# A nanobody against the strand and helix of ribosome hibernation promoting factor

The surface this nanobody covers lies near the amino terminus of bacterial ribosome hibernation promoting factor. It runs from the tail of the chain along a β-strand, first hydrophobic and then polar, through a short loop and into a helix that mixes charged and nonpolar side chains.

Target sequence: MHSPVMKLILSTHNVTLTKAIEDHIISRINKADHLDRFAIDALVTLEHDHRKAPEKQFCCSMRLAMPGPDLFAEDFERDLYAAIDLVTKKIEQQIRKRHSKYKARKHTEAARTKRRRQESGI

Starting nanobody: QVQLVESGGGLVQPGGSLRLSCAASGFTNGSFFSTWVRQAPGKGPEWIAVISQFGNTWRTDSTKGRFTISRDNAKNTLYLQMTSLKPEDTALYYCAKYETGRSPREYRGPGTQVTVSS

Predicted complex (target, then binder):
Amino acid sequence: MHSPVMKLILSTHNVTLTKAIEDHIISRINKADHLDRFAIDALVTLEHDHRKAPEKQFCCSMRLAMPGPDLFAEDFERDLYAAIDLVTKKIEQQIRKRHSKYKARKHTEAARTKRRRQESGI
Amino acid sequence: QVQLVESGGGLVQPGGSLRLSCAASGFTNGSFFSTWVRQAPGKGPEWIAVISQFGNTWRTDSTKGRFTISRDNAKNTLYLQMTSLKPEDTALYYCAKYETGRSPREYRGPGTQVTVSS
């Protein structure tokens, strides 16, 4: 099974999307372990909210469609690029945790199936 | 009035090539991602490739790099270059544009049929 190439959709609110911002998001996604192997698509939302405290005015959120429940992360920072970096880290951590849980579940299911067959004389 | 119209589909033998076109009209200023999507009979839609307004591209691994998205902004036309076609590539192929912003919108064309058969 080959890793799927993720569809990436960017949405903005009170943020002008530039090539630099897009390139940064792509660079962080490409560096994230396993993100491109498991994700089907991603929605990244960028927002600037002047009503918040200066250190929290820039928001990045990412919703990641995967086999199983979607993953979600968001972060609020003084700088948009910092918010993007922290969200991609949070998503990568969630992917690693789900990947570890998936591997453990497969081992448990294989062990249960083997025990059931041994008990039934297979 | 927004319109997407695909062309270039048809019947082709395995191993053959096709170039699909998607002519866009009626779009105003906006930030868009442009995509090719296919749908085989009895299956859900499968996205194939995406090109951003800045020219960055992504494509599905399932086609093993045989399909390449491109565009000609002067002609408002999106392309899908398909090579080494296989029977499993048989599907309705359509283009879509995703408008970015607070309320993202998807626009899609009616599609063009690609049939790969001996």
């Amino acid at each position: 099974m080959h890793s799927p190439v993720m569809k990436l959709i960017l949405s903005t609110h009170n943020v002008t999307l530039t090539k630099a911002i897009e390139d940064h998001i792509i660079s962080r996604i490409n560096k994230a372990d396993h993100l491109d192997r498991f994700a089907i698509d991603a929605l990244v939302t960028l927002e600037h909210d002047h009503r918040k405290a200066p250190e929290k005015q820039f928001c990045c959120s990412m919703r990641l469609a995967m086999p199983g429940p979607d993953l979600f992360a968001e972060d609020f920072e003084r700088d948009l690029y910092a918010a993007i970096d922290l969200v991609t880290k949070k998503i990568e951590q969630q992917i690693r945790k789900r990947h570890s849980k998936y591997k453990a579940r497969k081992h448990t299911e294989a062990a249960r199936t083997k025990r059931r067959r041994q008990e039934s004389g297979i | 009035q927004v319109q997407l119209v695909e062309s270039g589909g048809g019947l082709v033998q395995p191993g053959g090539s096709l170039r699909l076109s998607c002519a866009a009209s009626g779009f105003t200023n906006g930030s868009f991602f442009s995509t090719w999507v296919r749908q085989a009979p009895g299956k859900g839609p499968e996205w194939i490739a995406v090109i951003s307004q800045f020219g960055n591209t992504w494509r599905t691994d399932s086609t093993k790099g045989r399909f390449t998205i491109s565009r000609d902004n002067a002609k408002n036309t999106l392309y899908l270059q398909m090579t080494s076609l296989k029977p499993e590539d048989t599907a309705l192929y359509y283009c879509a544009k995703y408008e970015t912003g607070r309320s993202p919108r998807e626009y899609r064309g009616p599609g063009t049929q690609v049939t790969v058969s001996s």

Every structure here is computed, and every statement about binding is a prediction drawn from a modeled interface rather than a measurement. Residues are numbered sequentially along each chain, not by an antibody scheme.

At the start, the nanobody's CDR2 meets the target's loop and helix, while CDR1, CDR3 and framework residue Trp47 lie along the strand. Each mutant is compared with the incumbent, the best design up to that point. Substitutions come in pairs, so an outcome belongs to the pair.

## The end of the strand and the adjoining loop

Introduced into the starting design, R59N and R102E produce a large loss in predicted binding. Beforehand, the binder's Arg59 in CDR2 only grazes target Val5, and its Arg102 in CDR3 rests against target His13. The mutant cannot be placed on the target with confidence, so its contacts are unknown. Removing two positive charges and adding a negative one may matter, but this is conjecture. Neither substitution is kept.

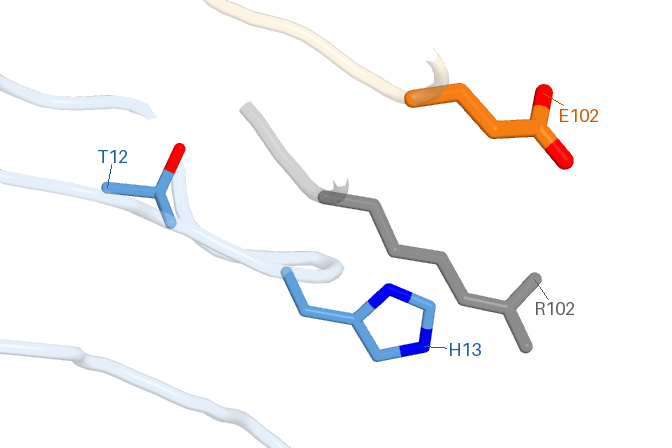
R102E is overlaid on the earlier pose near target Thr12 and His13, with the old side chain gray, the new one orange and target residues blue. In every panel, a dashed line is a polar contact in that particular model; the text counts only contacts that most of the models share.

As for F33W and F54N, the binder is predicted to end up binding far worse. Phe33 in CDR1 covers target Ile9 and Leu10, and Phe54 in CDR2 lies against target Leu17, Thr18, Lys19 and Glu22, where loop becomes helix. No dependable complex emerges for the mutant. Tryptophan may crowd the strand, or the small, polar asparagine may fail to replace a broad nonpolar ring.

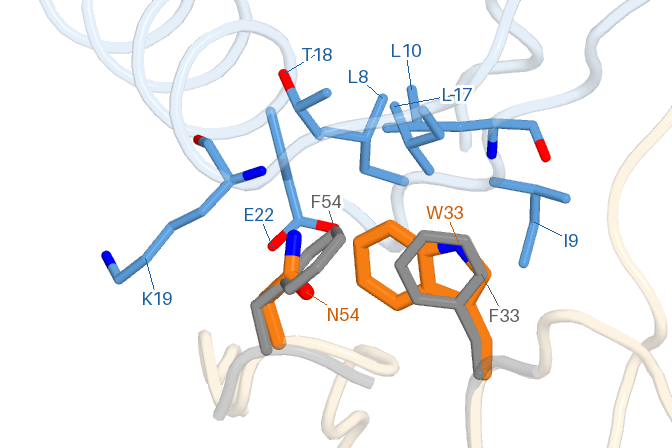
F33W and F54N are overlaid on the earlier pose, beside target Leu8 to Leu10, Leu17 to Lys19 and Glu22.

## CDR3 along the strand

Bearing G101N and R102G, the binder is predicted to bind the target far more strongly. Previously, the backbone of its Gly101 forms a hydrogen bond to target Ser11 while Arg102 leans on target His13. Now Gly102 takes over the bond to Ser11, and both it and binder Thr100 pair backbone to backbone with target Thr12. The new Asn101 only brushes that threonine.

Glycine allows backbone angles that other residues resist, so moving it one place along plausibly lets CDR3 settle against the strand. This mutant becomes the incumbent.

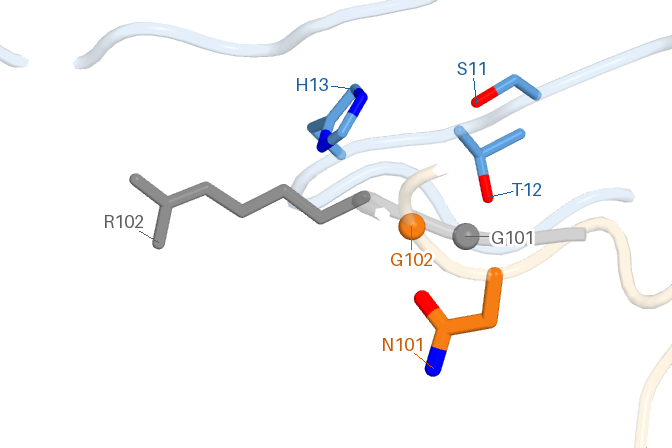
G101N and R102G are shown with target Ser11, Thr12 and His13.

In the new incumbent, T100G and G102M produce a large drop in predicted binding. Both positions supply the backbone pairing with target Thr12, and the binder's Thr100 also touches target Leu10. The mutant has no credible placement. Glycine at 100 removes a side chain and may loosen the loop, while methionine at 102 may hinder the bend that the pairing needs.

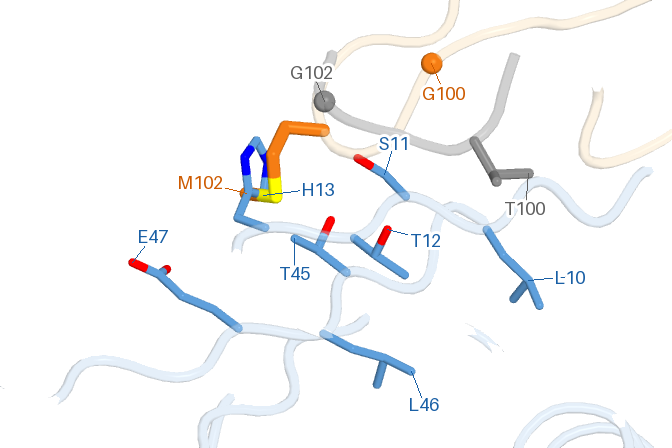
T100G and G102M are overlaid on the earlier pose, with target Leu10 to His13 and Thr45 to Glu47.

## The start of the helix and the middle of the strand

With F54Y and Y98R, the binder ends up with far weaker predicted binding. In the incumbent, Phe54 covers the junction of loop and helix, while Tyr98 in CDR3 lies against target Lys7 and Ile9 and hydrogen-bonds to the lysine. One substitution adds a hydroxyl to a packed ring, and the other brings a positive charge toward the strand. Without a reliable structure, this mutant does not reveal which is costly.

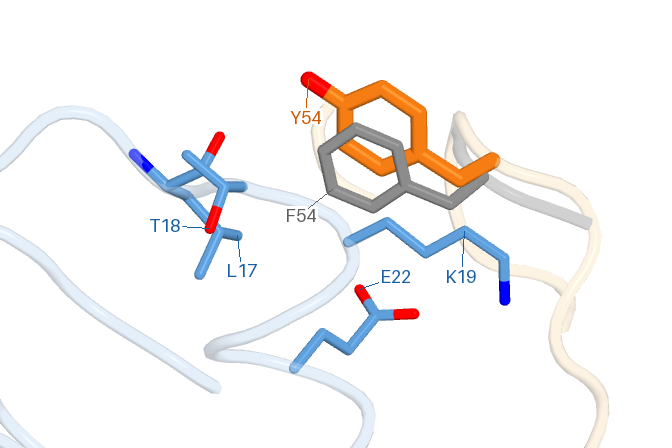
F54Y is overlaid on the earlier pose among target Leu17, Thr18, Lys19 and Glu22.

Carrying Y98E and N101Q, the binder is expected to bind less strongly. Its Glu98 loses the tyrosine's contacts with target Lys7 and scarcely reaches target Ile9. Its Gln101, like the asparagine before it, only skims target Thr12. The contacts therefore point to position 98 as the likelier cause. An acid placed near a lysine does not necessarily form a salt bridge, and none appears here.

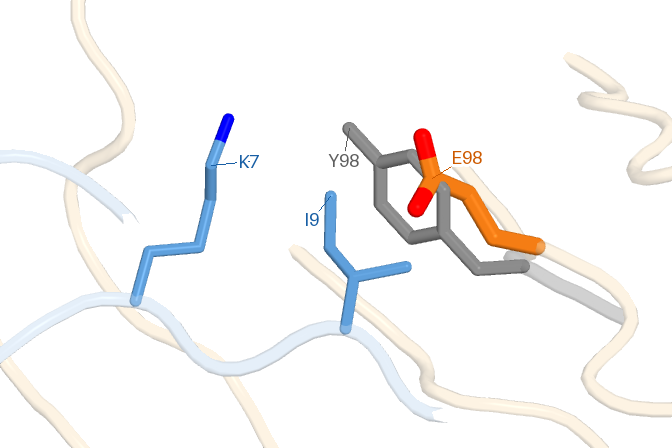
Y98E is shown with target Lys7 and Ile9.

Introduced into the incumbent, N101D and G102N produce a loss in predicted binding. The contacts do not explain it: binder Asn102 keeps the glycine's backbone bonds to target Ser11 and Thr12, and Asp101 remains a marginal neighbor of that threonine. Backbone strain or the added negative charge could be responsible.

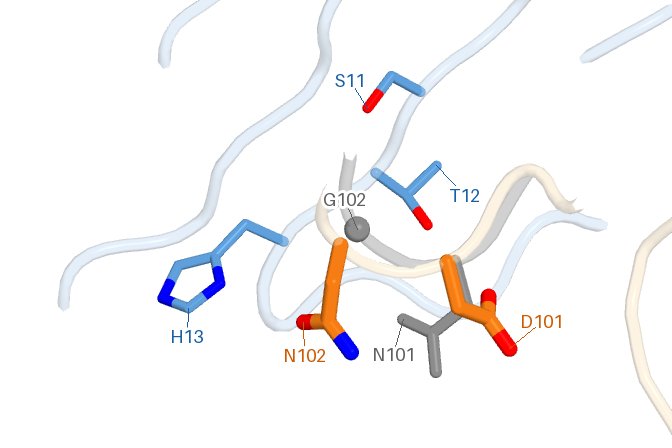
N101D and G102N are shown beside target Ser11, Thr12 and His13.

## CDR2 across the tail and helix

As for W58V and P104W, the binder comes out far worse in predicted binding. The incumbent's Trp58 in CDR2 spans target Ser3, Pro4, Leu8 and Ile26, linking tail, strand and helix. Its Pro104 in CDR3 sits against target Ser11. The mutant's position is uncertain, but valine is probably too short for that span, and a bulky tryptophan in place of rigid proline could reshape CDR3.

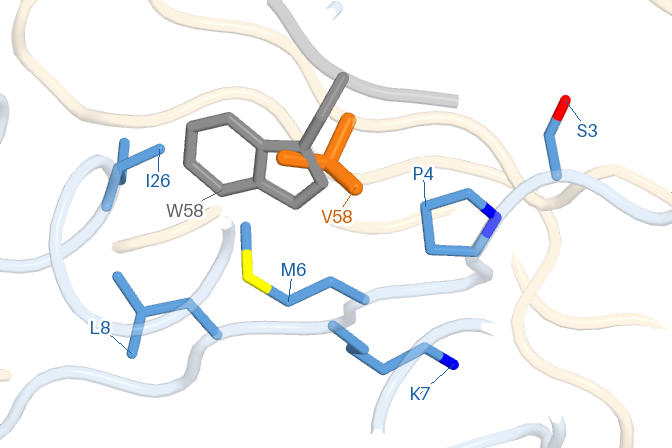
W58V is shown with target Ser3, Pro4, Met6 to Leu8 and Ile26.

Bearing S31W and N56S, the binder is computed to bind much less strongly. Its Ser31 in CDR1 hardly reaches target Leu17, whereas Asn56 in CDR2 hydrogen-bonds to target Glu22 and Asp23 and touches Ile26 on the same helix. No trustworthy complex is found. Serine may lack the reach of the asparagine amide, and tryptophan may be too large for the rim.

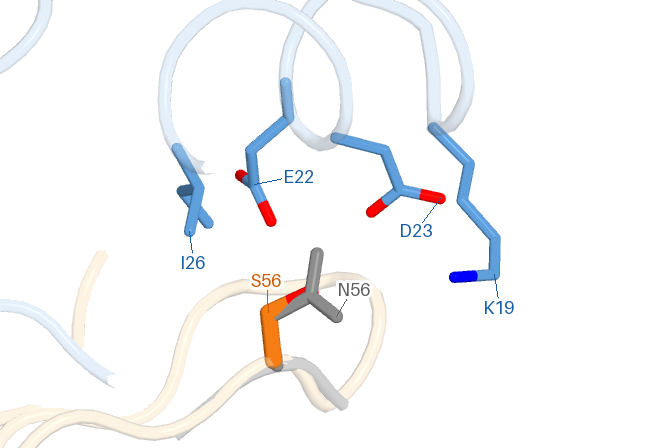
N56S is overlaid on the earlier pose, facing target Lys19, Glu22, Asp23 and Ile26.

## The junction of loop and helix

Placed in the incumbent, S31D and F54Y cause a steep fall in predicted binding. Both original residues lie near target Leu17, the serine peripherally and the phenylalanine closely. The new contacts cannot be assigned, but a carboxylate and a hydroxyl would each be costly to withdraw from water without a polar partner.

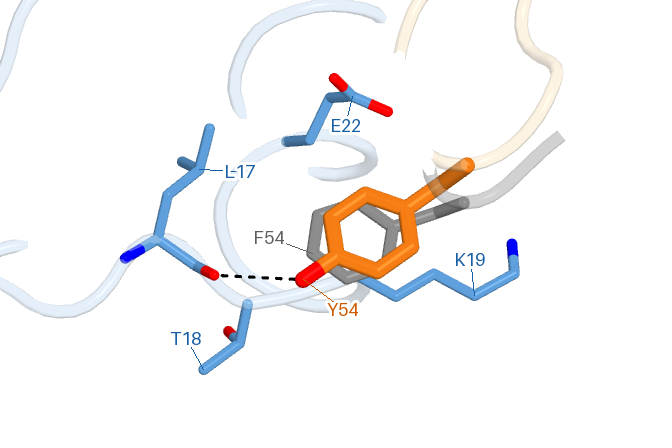
F54Y is shown with target Leu17, Thr18, Lys19 and Glu22.

With S31R and F54L, the binder again ends up far worse in the prediction, and has no settled position on the target. Leucine keeps position 54 nonpolar but lacks the flat ring that covers the junction. Shape may therefore count alongside hydrophobicity, although a long, charged arginine near target Leu17 could also account for the loss.

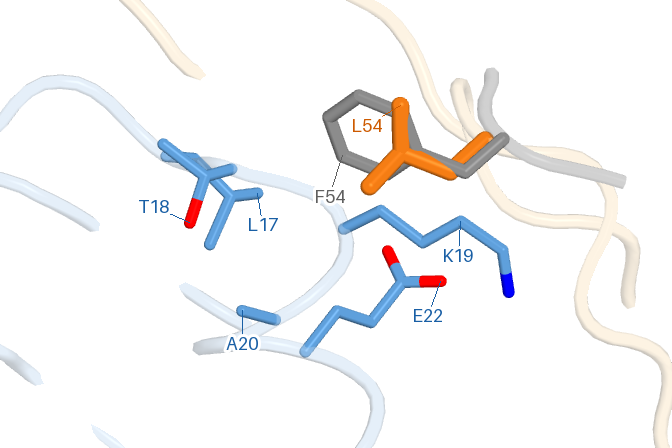
F54L is overlaid on the earlier pose beside target Leu17 to Ala20 and Glu22.

Carrying F54Y and N101S, the binder is predicted to bind far less strongly. This complex too is unresolved. Since the incumbent's Asn101 makes only glancing contact with target Thr12, suspicion falls on the change to its closely packed Phe54, though an effect of serine on CDR3 is not excluded.

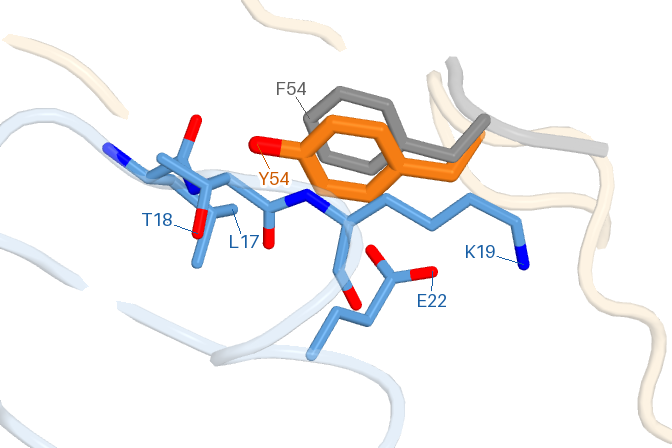
F54Y is superimposed on the earlier pose at target Leu17, Thr18, Lys19 and Glu22.

Introduced together, F54Y and W58I produce a loss in predicted binding. The nanobody shifts on the target. Its Tyr54 retains target Lys19 and Glu22 but leaves Leu17 and Thr18, and its Ile58 keeps only target Ile26. Binder Asn56 loses its bond to target Glu22, Thr100 its pairing with target Thr12, and Trp47 its contact with target Lys7. Binder Asp61 also approaches the like charge of target Asp36.

In return, binder Asn56 rests on target Asp23 and Tyr98 bonds to the backbone of target Leu8, apparently too little to compensate. Changes within CDR2 can thus disturb contacts as distant as CDR3. The incumbent stands.

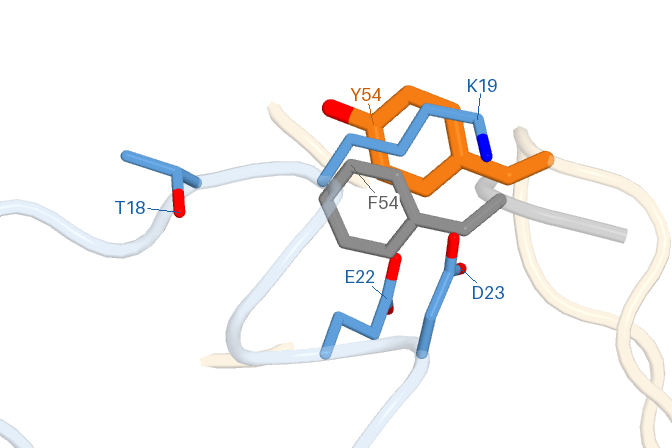
F54Y is shown with the old binder overlaid on the new pose, near target Thr18, Lys19, Glu22 and Asp23.

## The face of the strand and its neighbors

As for F33M and Y98R, the binder is predicted to end up binding better. The incumbent's Phe33 touches target Leu10, whereas Met33 lies on target Ile9. Binder Arg98 keeps the tyrosine's contact with Ile9 but hydrogen-bonds to target Ser11 instead of Lys7. The nanobody shifts, and the backbone of its Thr100 gains a further bond to target Thr12. Its Trp58 moves from target Leu8 and Ile26 to Met6 and Lys7, and its Trp47 leaves target Val5.

Flexible side chains may suit this strand, with arginine offering a nonpolar stem to the isoleucine and a polar tip to the serine. Y98R also appears in an earlier loss alongside F54Y, so it cannot be judged apart from its partner. Both F33M and Y98R are carried forward.

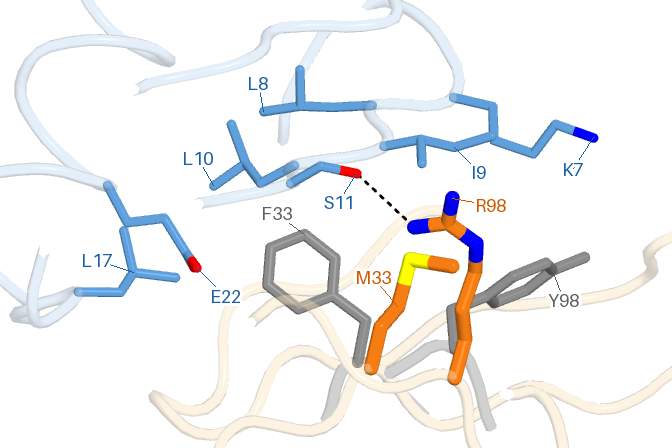
F33M and Y98R are shown with target Lys7 to Ser11, Leu17 and Glu22.

Bearing F54Y and T100R, this incumbent is expected to bind far less strongly. The mutant sits differently on the target. Its Tyr54 abandons the junction for target Ile9, and its Arg100 makes a backbone hydrogen bond to target Arg63 in place of the threonine's contacts with target Leu10 and Thr12. Altering both sites seems to undo the original arrangement.

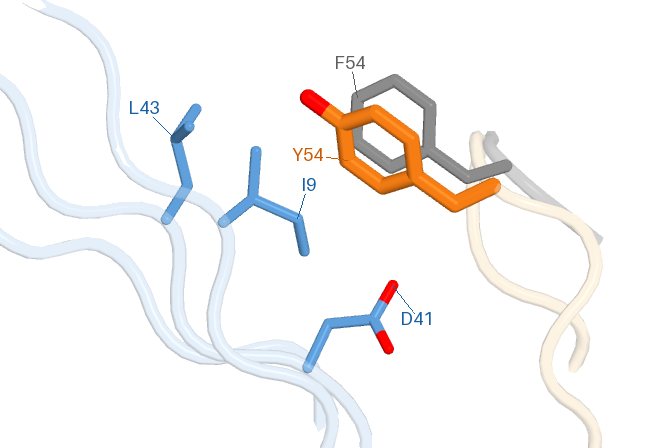
F54Y is shown with the old binder overlaid on the new pose, beside target Ile9, Asp41 and Leu43.

Introduced into the same incumbent, F54Y and W58L produce a large loss in predicted binding. Before the change, binder Phe54 covers the junction and Trp58 lies over target Met6 and Lys7. Afterward, no reliable arrangement is found. The added hydroxyl, the smaller surface of leucine, or both may be responsible.

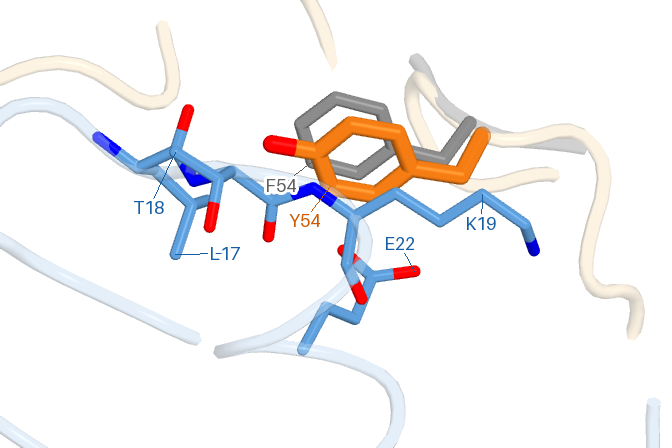
F54Y is overlaid on the earlier pose next to target Leu17, Thr18, Lys19 and Glu22.

## The interface as a whole

The best design overall carries F33M, Y98R, G101N and R102G. It is predicted to bind far better than the starting nanobody, and its interface is modeled with moderate confidence.

Final sequence: QVQLVESGGGLVQPGGSLRLSCAASGFTNGSFMSTWVRQAPGKGPEWIAVISQFGNTWRTDSTKGRFTISRDNAKNTLYLQMTSLKPEDTALYYCAKRETNGSPREYRGPGTQVTVSS

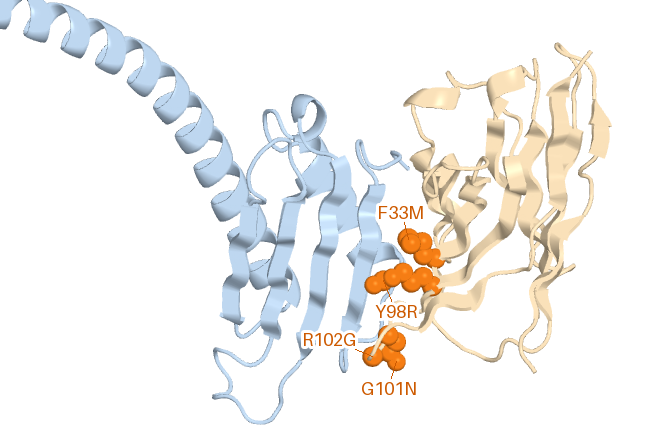
The whole final complex is shown with the target pale blue, the binder pale orange and the side chains that differ from the start as orange spheres.

Along the strand, the predictions favor a CDR3 that pairs its backbone with target Thr12. Binder Thr100 and Gly102 supply that pairing, and in the final model Asn101 also hydrogen-bonds to the same residue. Over target Ile9, they favor the combination of a flexible, nonpolar Met33 and a long Arg98 that reaches target Ser11.

At the loop and helix, they favor keeping binder Phe54, flanked by compact hydrogen-bond donors: Ser52 for target Glu22, and Asn56 for target Glu22 and Asp23. Toward the tail, the broad rings of binder Trp47 and Trp58 cover target Lys7, with Trp58 also on target Met6 and the backbone of Thr57 bonded to target Ser3.

The predictions argue against replacing the binder's Phe54, even with tyrosine, and against shrinking Trp58 or Asn56, placing an acid at 98 or 101, or giving up Thr100 or Gly102. Each caution rests on paired substitutions, and the one concerning Phe54 has the broadest support.